User: Which surface of BamE, an outer membrane protein assembly factor from Bacteroidota, does this minibinder cover?

Target: MSYNPNYPFDKEKWLTNKDKRYELSADIIESKMLIGKTKSEIKQLLGDEGNSDNSDYWNYYLGFRSGFAIIDASVLYNEFEDGKAVKIGQRET

Starting binder: MNLEELIKELEKNRKMSLKEIKKKVKKVAKEEGLSEAIIELIDKKFKKLEENAGKEVNPSLYNIIFAKFLKRILAFLQ

Here is the predicted structure of the unmutated complex.
């Protein structure tokens, strides 16, 4: 039986336990905490993942979730419009 | 270069393009004599990442994901 807890977002856990970020991503998405934020504000919350300031599509590594195919990493995506996040979600890549 | 060294380079450098990663991985796979089944998994991973590359310009993400994927392959081989 796979164990995949869903925890409230915690900046320290996010920054220090990158392989388990999928445990935090549901809260990020459901709370809508990133919606309306600027790119600078998101970097303050989630850190600098090397996403370009010129890109309106950002990704953060979430880890390889238990129970998914060995090749599939989870990624948190952020879509921006007019410099502010308008869509936040999770996908496998 | 061997698989472990490539993994460390991906984690440290974080700036290799998918094209560069693909070239280096194919060379390592040949030199290490990886099985056709393992090469097929690697090719499938590249296809998946390439399908998403048009939506983003973040080589750091590709480097991290591929390094973690290769670590999983290495653990499977041992």
């Amino acid at each position: 039986m796979s164990y995949n807890p869903n925890y409230p977002f915690d900046k320290e856990k996010w920054l220090t336990n990158k392989d388990k970020r999928y445990e935090l991503s549901a809260d990020i998405i459901e709370s809508k905490m990133l919606i309306g934020k600027t790119k600078s504000e998101i970097k303050q919350l989630l850190g600098d993942e090397g996403n370009s300031d010129n890109s309106d599509y950002w990704n953060y590594y979430l880890g390889f979730r238990s129970g998914f195919a060995i090749i599939d990493a989870s990624v948190l995506y952020n879509e921006f419009e007019d410099g502010k996040a308008v869509k936040i979600g999770q996908r496998e890549t | 270069m061997n698989l472990e060294e490539l993994i460390k380079e991906l984690e440290k450098n974080r700036k290799m393009s998918l094209k560069e990663i693909k070239k280096k991985v194919k060379k390592v796979a040949k030199e290490e004599g990886l099985s056709e089944a393992i090469i097929e998994l690697i090719d499938k991973k590249f296809k998946k990442l390439e399908e998403n590359a048009g939506k983003e310009v973040n080589p750091s993400l590709y480097n991290i994901i591929f390094a973690k994927f290769l670590k999983r392959i290495l653990a499977f081989l041992q």

Reply: It covers the target's strand residues Y57, N59, Y61 and R91, along with loops carrying D19, N51, F64, I70, I71, D72 and the terminal T93. The binder mainly uses its third and fourth helices and the loop between them. All structures here are computed, and every verdict on binding is a prediction rather than a measurement.

User: What does changing the binder by K48D/N58L/K68L do?

Reply: It is predicted to impair binding severely, and the complex has no reliable model. Originally, binder K48 and K68 form salt bridges with target D72 and D19, while N58 hydrogen-bonds to target N51. The replacements cannot keep these side-chain interactions, and aspartate may repel target D72. The starting design remains the current lead.

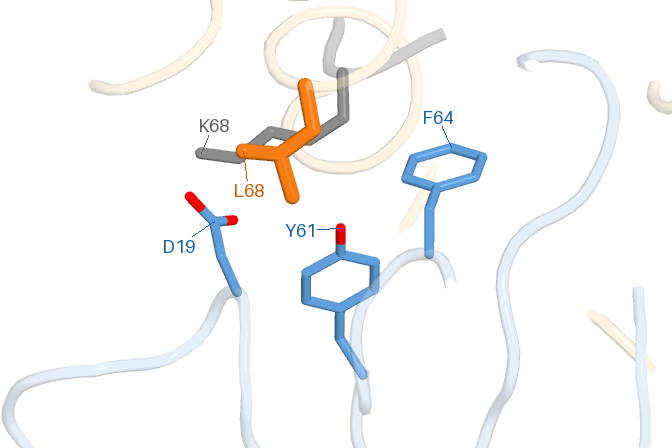
K68L beside target D19, Y61 and F64, with the old side chain gray, the new one orange and target residues blue. Only one of the repeated predictions is pictured each time, with dashes for its possible hydrogen bonds; a bond that most other predictions lack is treated as absent in the text.

User: What about L61V/I64Q/R72Q?

Reply: This variant is predicted to improve binding and becomes the current lead. All three changes lie in the fourth helix. Valine keeps leucine's contacts with target N59 and Y61 and adds E49 and Y60, perhaps because it sits more snugly. Binder Q64 still rests against target Y61, and Q72 preserves the hydrogen bond to the target I70 backbone. No change can be credited alone.

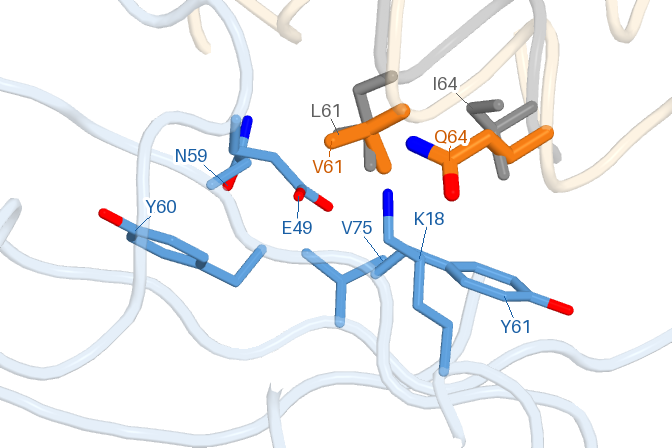
L61V and I64Q with target residues including E49, N59, Y60 and Y61.

User: How does L49V/K55L/Q64R fare?

Reply: It is predicted to impair binding, so the lead stands. Shortening binder residue 49 nearly removes its contact with target T93, while L55 touches target Y57 as lysine does. Binder R64 gains a salt bridge with target E49 but approaches the positive target R21, which may offset the gain.

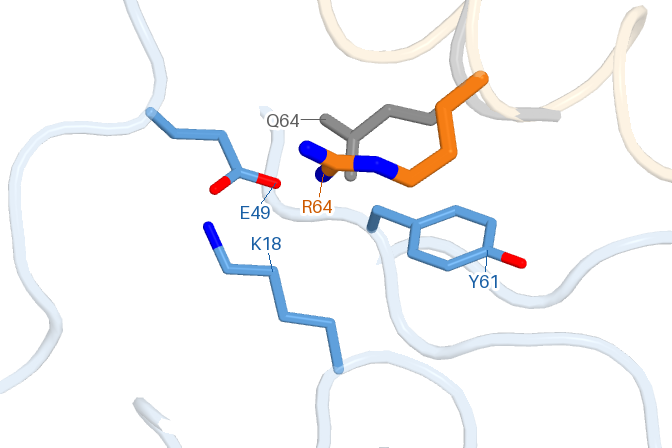
Q64R near target K18, E49 and Y61.

User: And K45E/L49Q/I65M?

Reply: The variant is predicted to impair binding strongly. Binder E45 still touches target I71 but loses lysine's hydrogen bonds to the target backbone at I71 and T93. Binder Q49 now hydrogen-bonds to target T93, and M65 reaches that residue too. Placing a negative charge near target D72 and the chain's end may outweigh those additions.

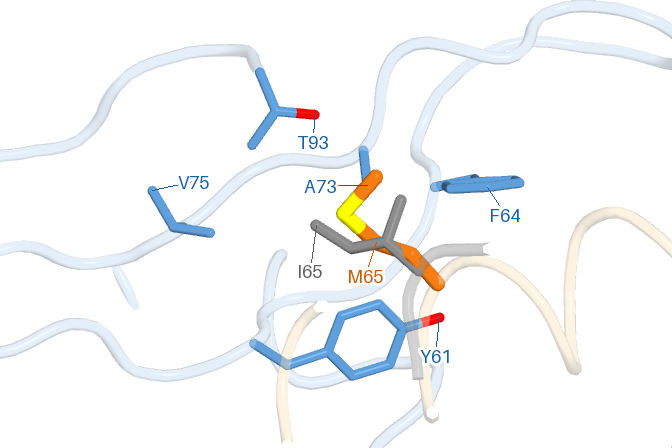
I65M among target Y61, F64, A73, V75 and T93.

User: What happens with K45M/N58P?

Reply: This pair is predicted to improve binding greatly and becomes the current lead. Methionine gives up lysine's backbone hydrogen bonds and lies against target F64 as well as I71, a good chemical match for that greasy patch. In the binder's loop, proline trades hydrogen bonds to target E49 and N51 for close contact with G50 and N51. It may also stiffen the turn into the fourth helix.

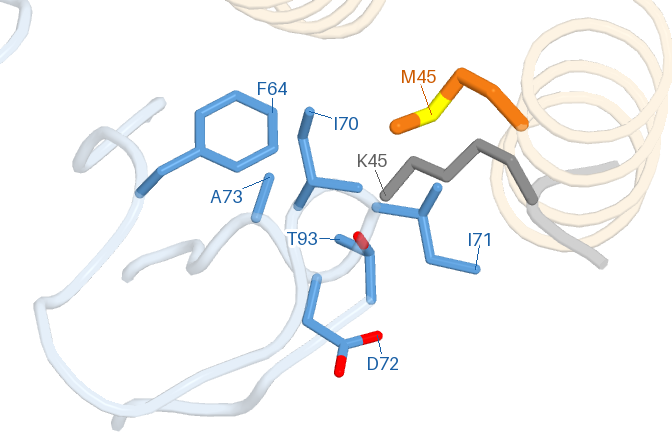
K45M with target residues including F64, I70 and I71.

User: What does I65R/Q72M do?

Reply: It is predicted to impair binding sharply. Binder R65 keeps isoleucine's contacts with target Y61, F64 and A73 and adds hydrogen bonds to I71 and T93. Binder M72 adds target F64 to its I70 contact, while N52 loses its hydrogen bond to target R91. Burying a charge among hydrophobic residues probably costs more than the new bonds repay.

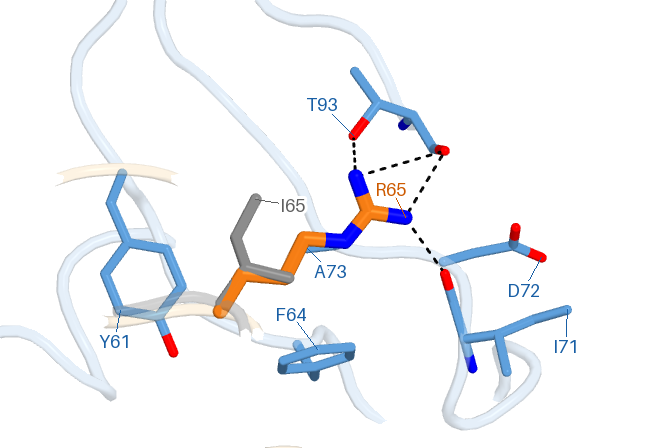
I65R surrounded by target Y61, F64, I71, D72, A73 and T93.

User: How about K48Q/K55F/V61F?

Reply: These changes are predicted to impair binding heavily, leaving no trustworthy placement of the binder. Glutamine cannot keep K48's salt bridge with target D72, and phenylalanine may crowd valine's space against target E49, Y60 and Y61. Binder K55 only grazes the target in this lead, so its role is unclear.

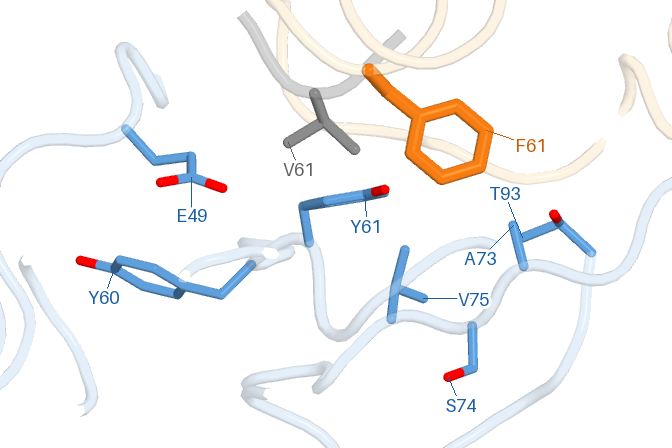
V61F with target residues including E49, Y60, Y61 and V75.

User: And K48R/V61E/F69I?

Reply: The combination is predicted to impair binding severely, and the docking is uncertain. Arginine retains the charge at binder 48, but glutamate replaces a nonpolar valine beside the acidic target E49. Isoleucine also removes the F69 ring that lies against target I70 and I71. Any of these could contribute.

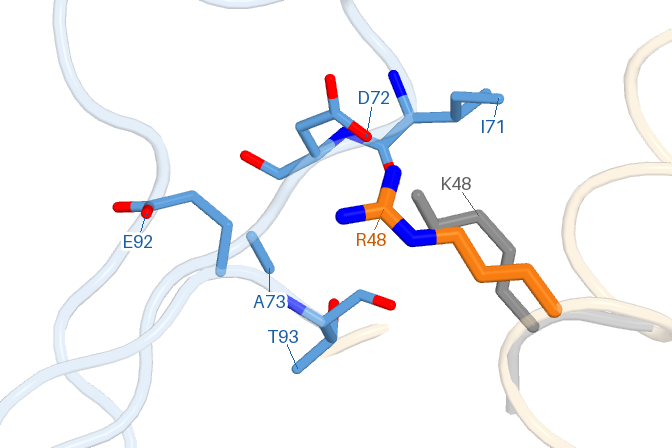
K48R near target I71, D72 and T93, with the variant overlaid on the earlier design's pose.

User: What comes of N52T/F69I/Q72Y?

Reply: It is predicted to impair binding by a wide margin. Threonine loses binder N52's hydrogen bonds to target R91 and T93. Binder I69 and Y72 both touch target F64, but I69 gives up target I70 and I71, and Y72 gives up I70. Uncovering that hydrophobic loop is a plausible cause.

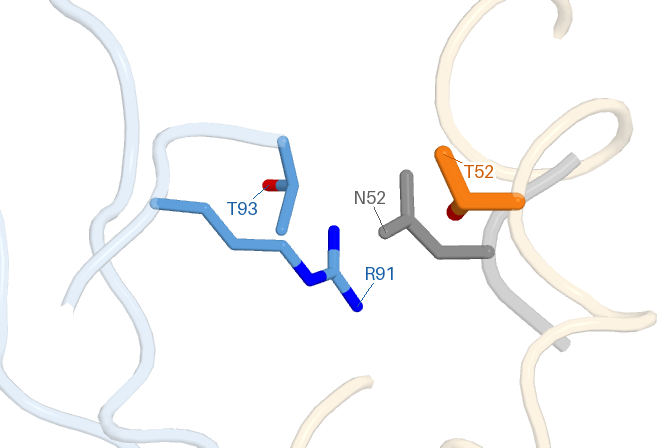
N52T beside target R91 and T93.

User: What about P58L/S60L?

Reply: The pair is predicted to impair binding drastically, and no dependable complex emerges. It removes the binder proline resting on target G50 and N51, along with S60's hydrogen bond to the target E49 backbone. Two leucines may fit this tight, polar corner poorly.

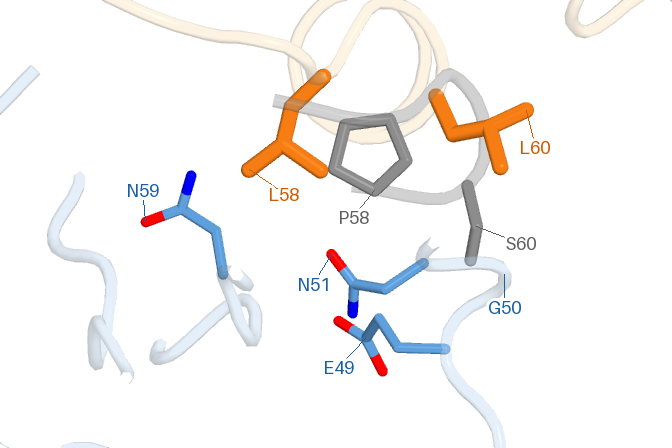
P58L and S60L near target E49, G50, N51 and N59.

User: How does R14D/K68R/Q72Y compare?

Reply: It is predicted to leave binding about the same, so the lead stays. Binder D14 removes a positive charge near target K18 but makes no lasting contact. Binder R68 touches target D19 and F64 as lysine does. With F69 present, Y72 reaches both target F64 and I70, suggesting that tyrosine alone does not explain the loss with N52T/F69I/Q72Y.

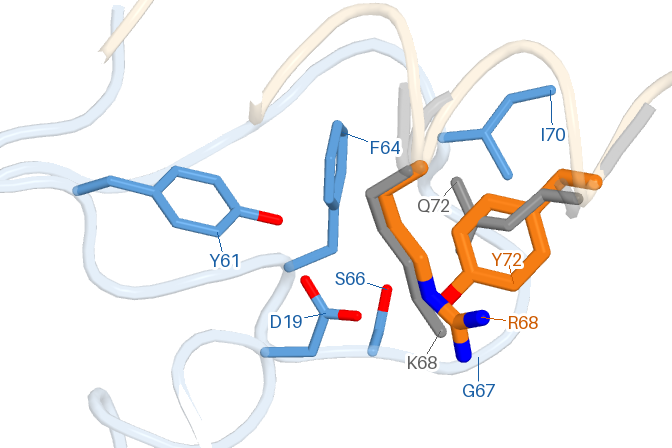
K68R and Q72Y with target residues including D19, F64 and I70.

User: And R14K/V57M/Q72R?

Reply: This variant is predicted to improve binding and becomes the current lead. In the binder's loop, valine touches only target N59, whereas the longer methionine also reaches V75 and T93. Restoring binder R72 adds contact with target F64 and a hydrogen bond to the I70 backbone. Binder K14 has no steady partner, so the other two changes are the likelier contributors.

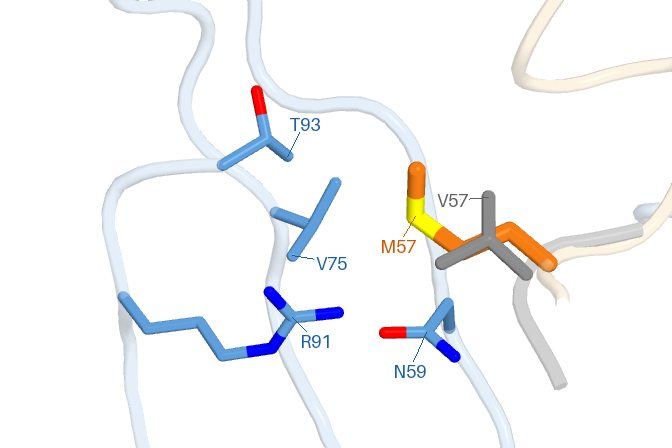
V57M near target N59, V75, R91 and T93.

User: What does L34F/N52E/S60Q do?

Reply: Binding is predicted to stay essentially level. Binder E52 turns a glancing contact with target R91 into a salt bridge, and Q60 lies against target E49 and hydrogen-bonds to the target D48 backbone. Residue 34 makes no steady contact either way. Binder M57 loses target V75 and T93, and K55 loses target Y57, perhaps cancelling the gains.

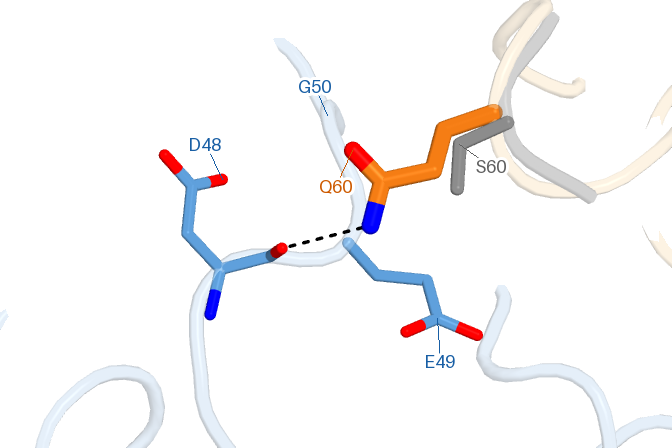
S60Q beside target D48, E49 and G50.

User: How about D43S/S60Q/K68D?

Reply: It is predicted to make little difference. Binder 43 stays out of contact, and Q60 again reaches the target D48 backbone. Binder D68 gives up target D19, keeps F64 and hydrogen-bonds to Y61, so a positive charge appears dispensable here. Binder M57 again loses target V75 and T93.

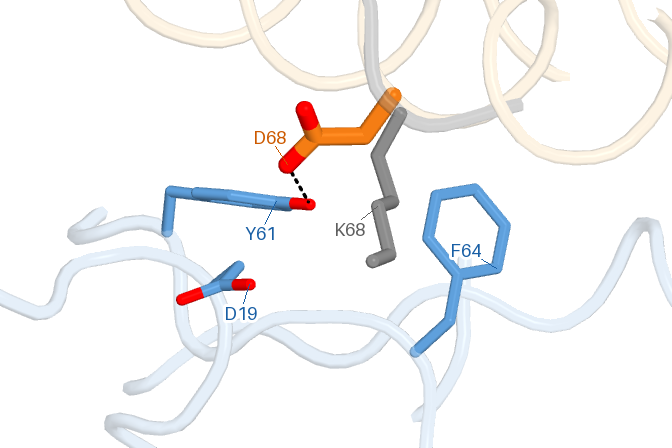
K68D with target D19, Y61 and F64.

User: And N52E/K68D?

Reply: This too is predicted to leave binding largely unchanged, and the lead is kept. Binder E52 forms its salt bridge with target R91, and D68 its hydrogen bond to target Y61. Binder M57 loses target N59 and V75, so the polar gains may again be traded against loop packing.

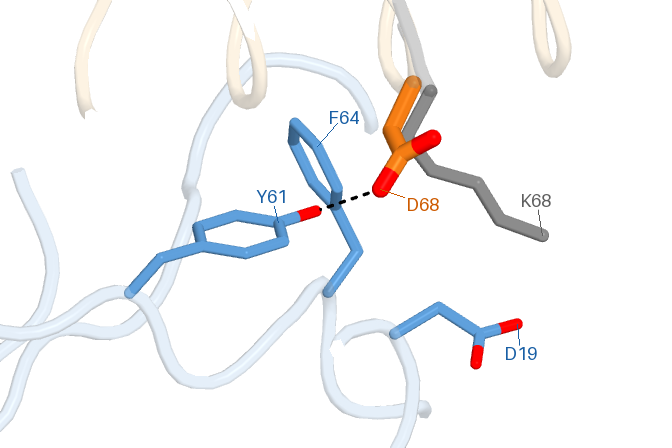
K68D alongside target D19, Y61 and F64.

User: What happens with K55R/S60Q?

Reply: The pair is predicted to impair binding. Binder K55 rests on target Y57, but arginine finds no stable partner, and M57 loses target N59, V75 and T93. Binder Q60 makes the same contacts as in the neutral variants, which casts suspicion on K55R.

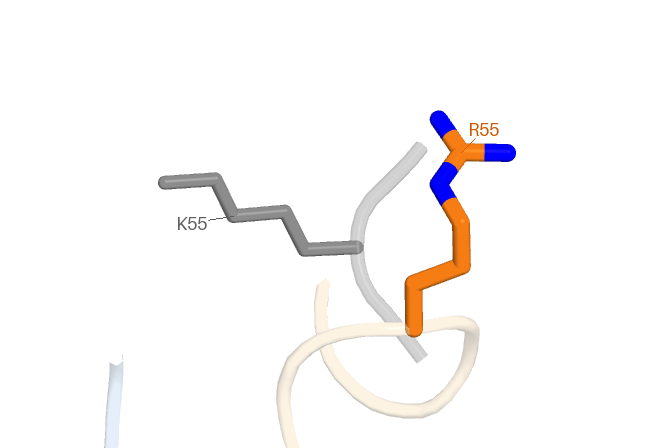
K55R, with the old binder overlaid on the new pose and no target residue close enough to draw.

User: What about K48M/I65L/K68M?

Reply: It is predicted to impair binding profoundly, with no credible bound arrangement. Methionine cannot maintain binder K48's salt bridge to target D72. Leucine reshapes the side chain against target Y61 and A73, and M68 removes a polar tip beside target D19. Every variant replacing K48 so far shares this outcome, though each carries other changes.

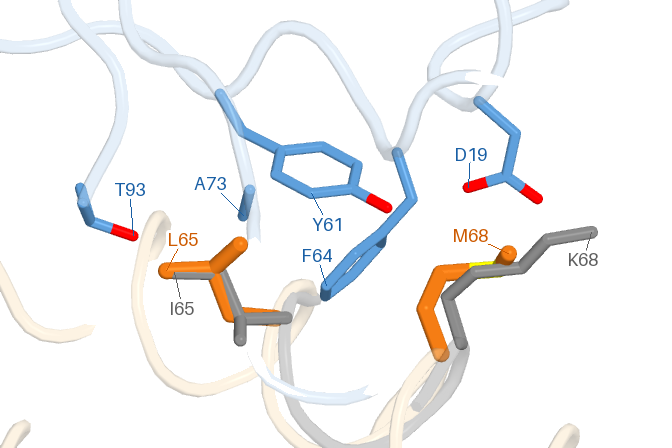
I65L and K68M near target D19, Y61, F64, A73 and T93.

User: How does S60M/K68H fare?

Reply: It is predicted to impair binding. Binder M60 touches target E49 more fully than serine, and H68 keeps lysine's contacts while adding hydrogen bonds to target D19 and Y61. These contacts do not explain the decline.

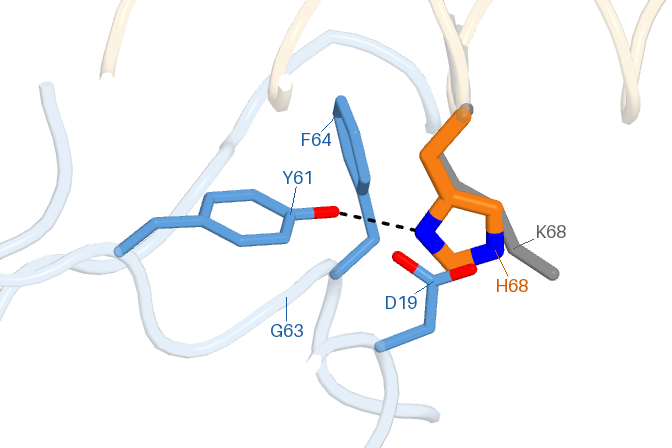
K68H near target D19, Y61, G63 and F64.

User: And K55R/S60Q/K68D?

Reply: This variant is also predicted to impair binding. Binder Q60 hydrogen-bonds to target D48 and E49, and D68 to target Y61, but R55 only brushes target Y57. Binder Q64 and R72 lose their hydrogen bonds to target E49 and I70. Since D43S/S60Q/K68D is neutral, K55R is again the likely liability.

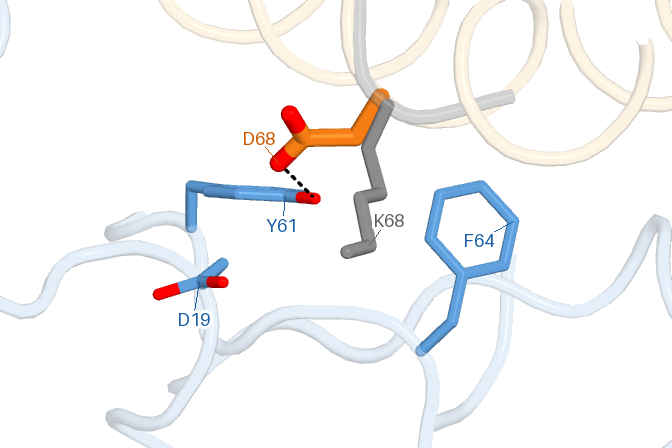
K68D next to target D19, Y61 and F64.

User: Which design is best overall, and what does this target want?

Reply: The lead reached with R14K/V57M/Q72R is best. It carries R14K/K45M/V57M/N58P/L61V/I64Q relative to the start, has a confidently modelled interface and is predicted to improve binding greatly.

Final binder: MNLEELIKELEKNKKMSLKEIKKKVKKVAKEEGLSEAIIELIDKMFKKLEENAGKEMPPSVYNQIFAKFLKRILAFLQ

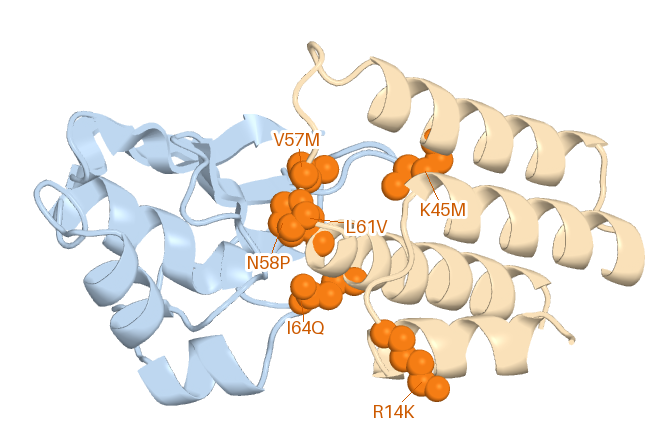
The whole final complex, with the target pale blue, the binder pale orange and side chains that differ from the start as orange spheres.

The predictions favor hydrophobic cover for target F64, I70 and I71, supplied by binder L41, M45 and F69, with R72 bonding to the target I70 backbone. Around target Y61, they favor compact nonpolar V61 and I65, plus a neutral Q64 that hydrogen-bonds to target E49. In the binder's loop, they favor K55 against target Y57, a long nonpolar M57 reaching target V75, and P58 against target G50 and N51. They also favor keeping binder K48 paired with target D72, while position 68 tolerates lysine, arginine or aspartate.

They disfavor acids at binder 45 and 61, arginine at 55 and 65, an aromatic ring at 61, leucine at 58, and replacing K48 or F69. These preferences are inferred from grouped changes. Across them, extra hydrogen bonds and salt bridges do not reliably improve predicted binding, especially when existing packing is lost.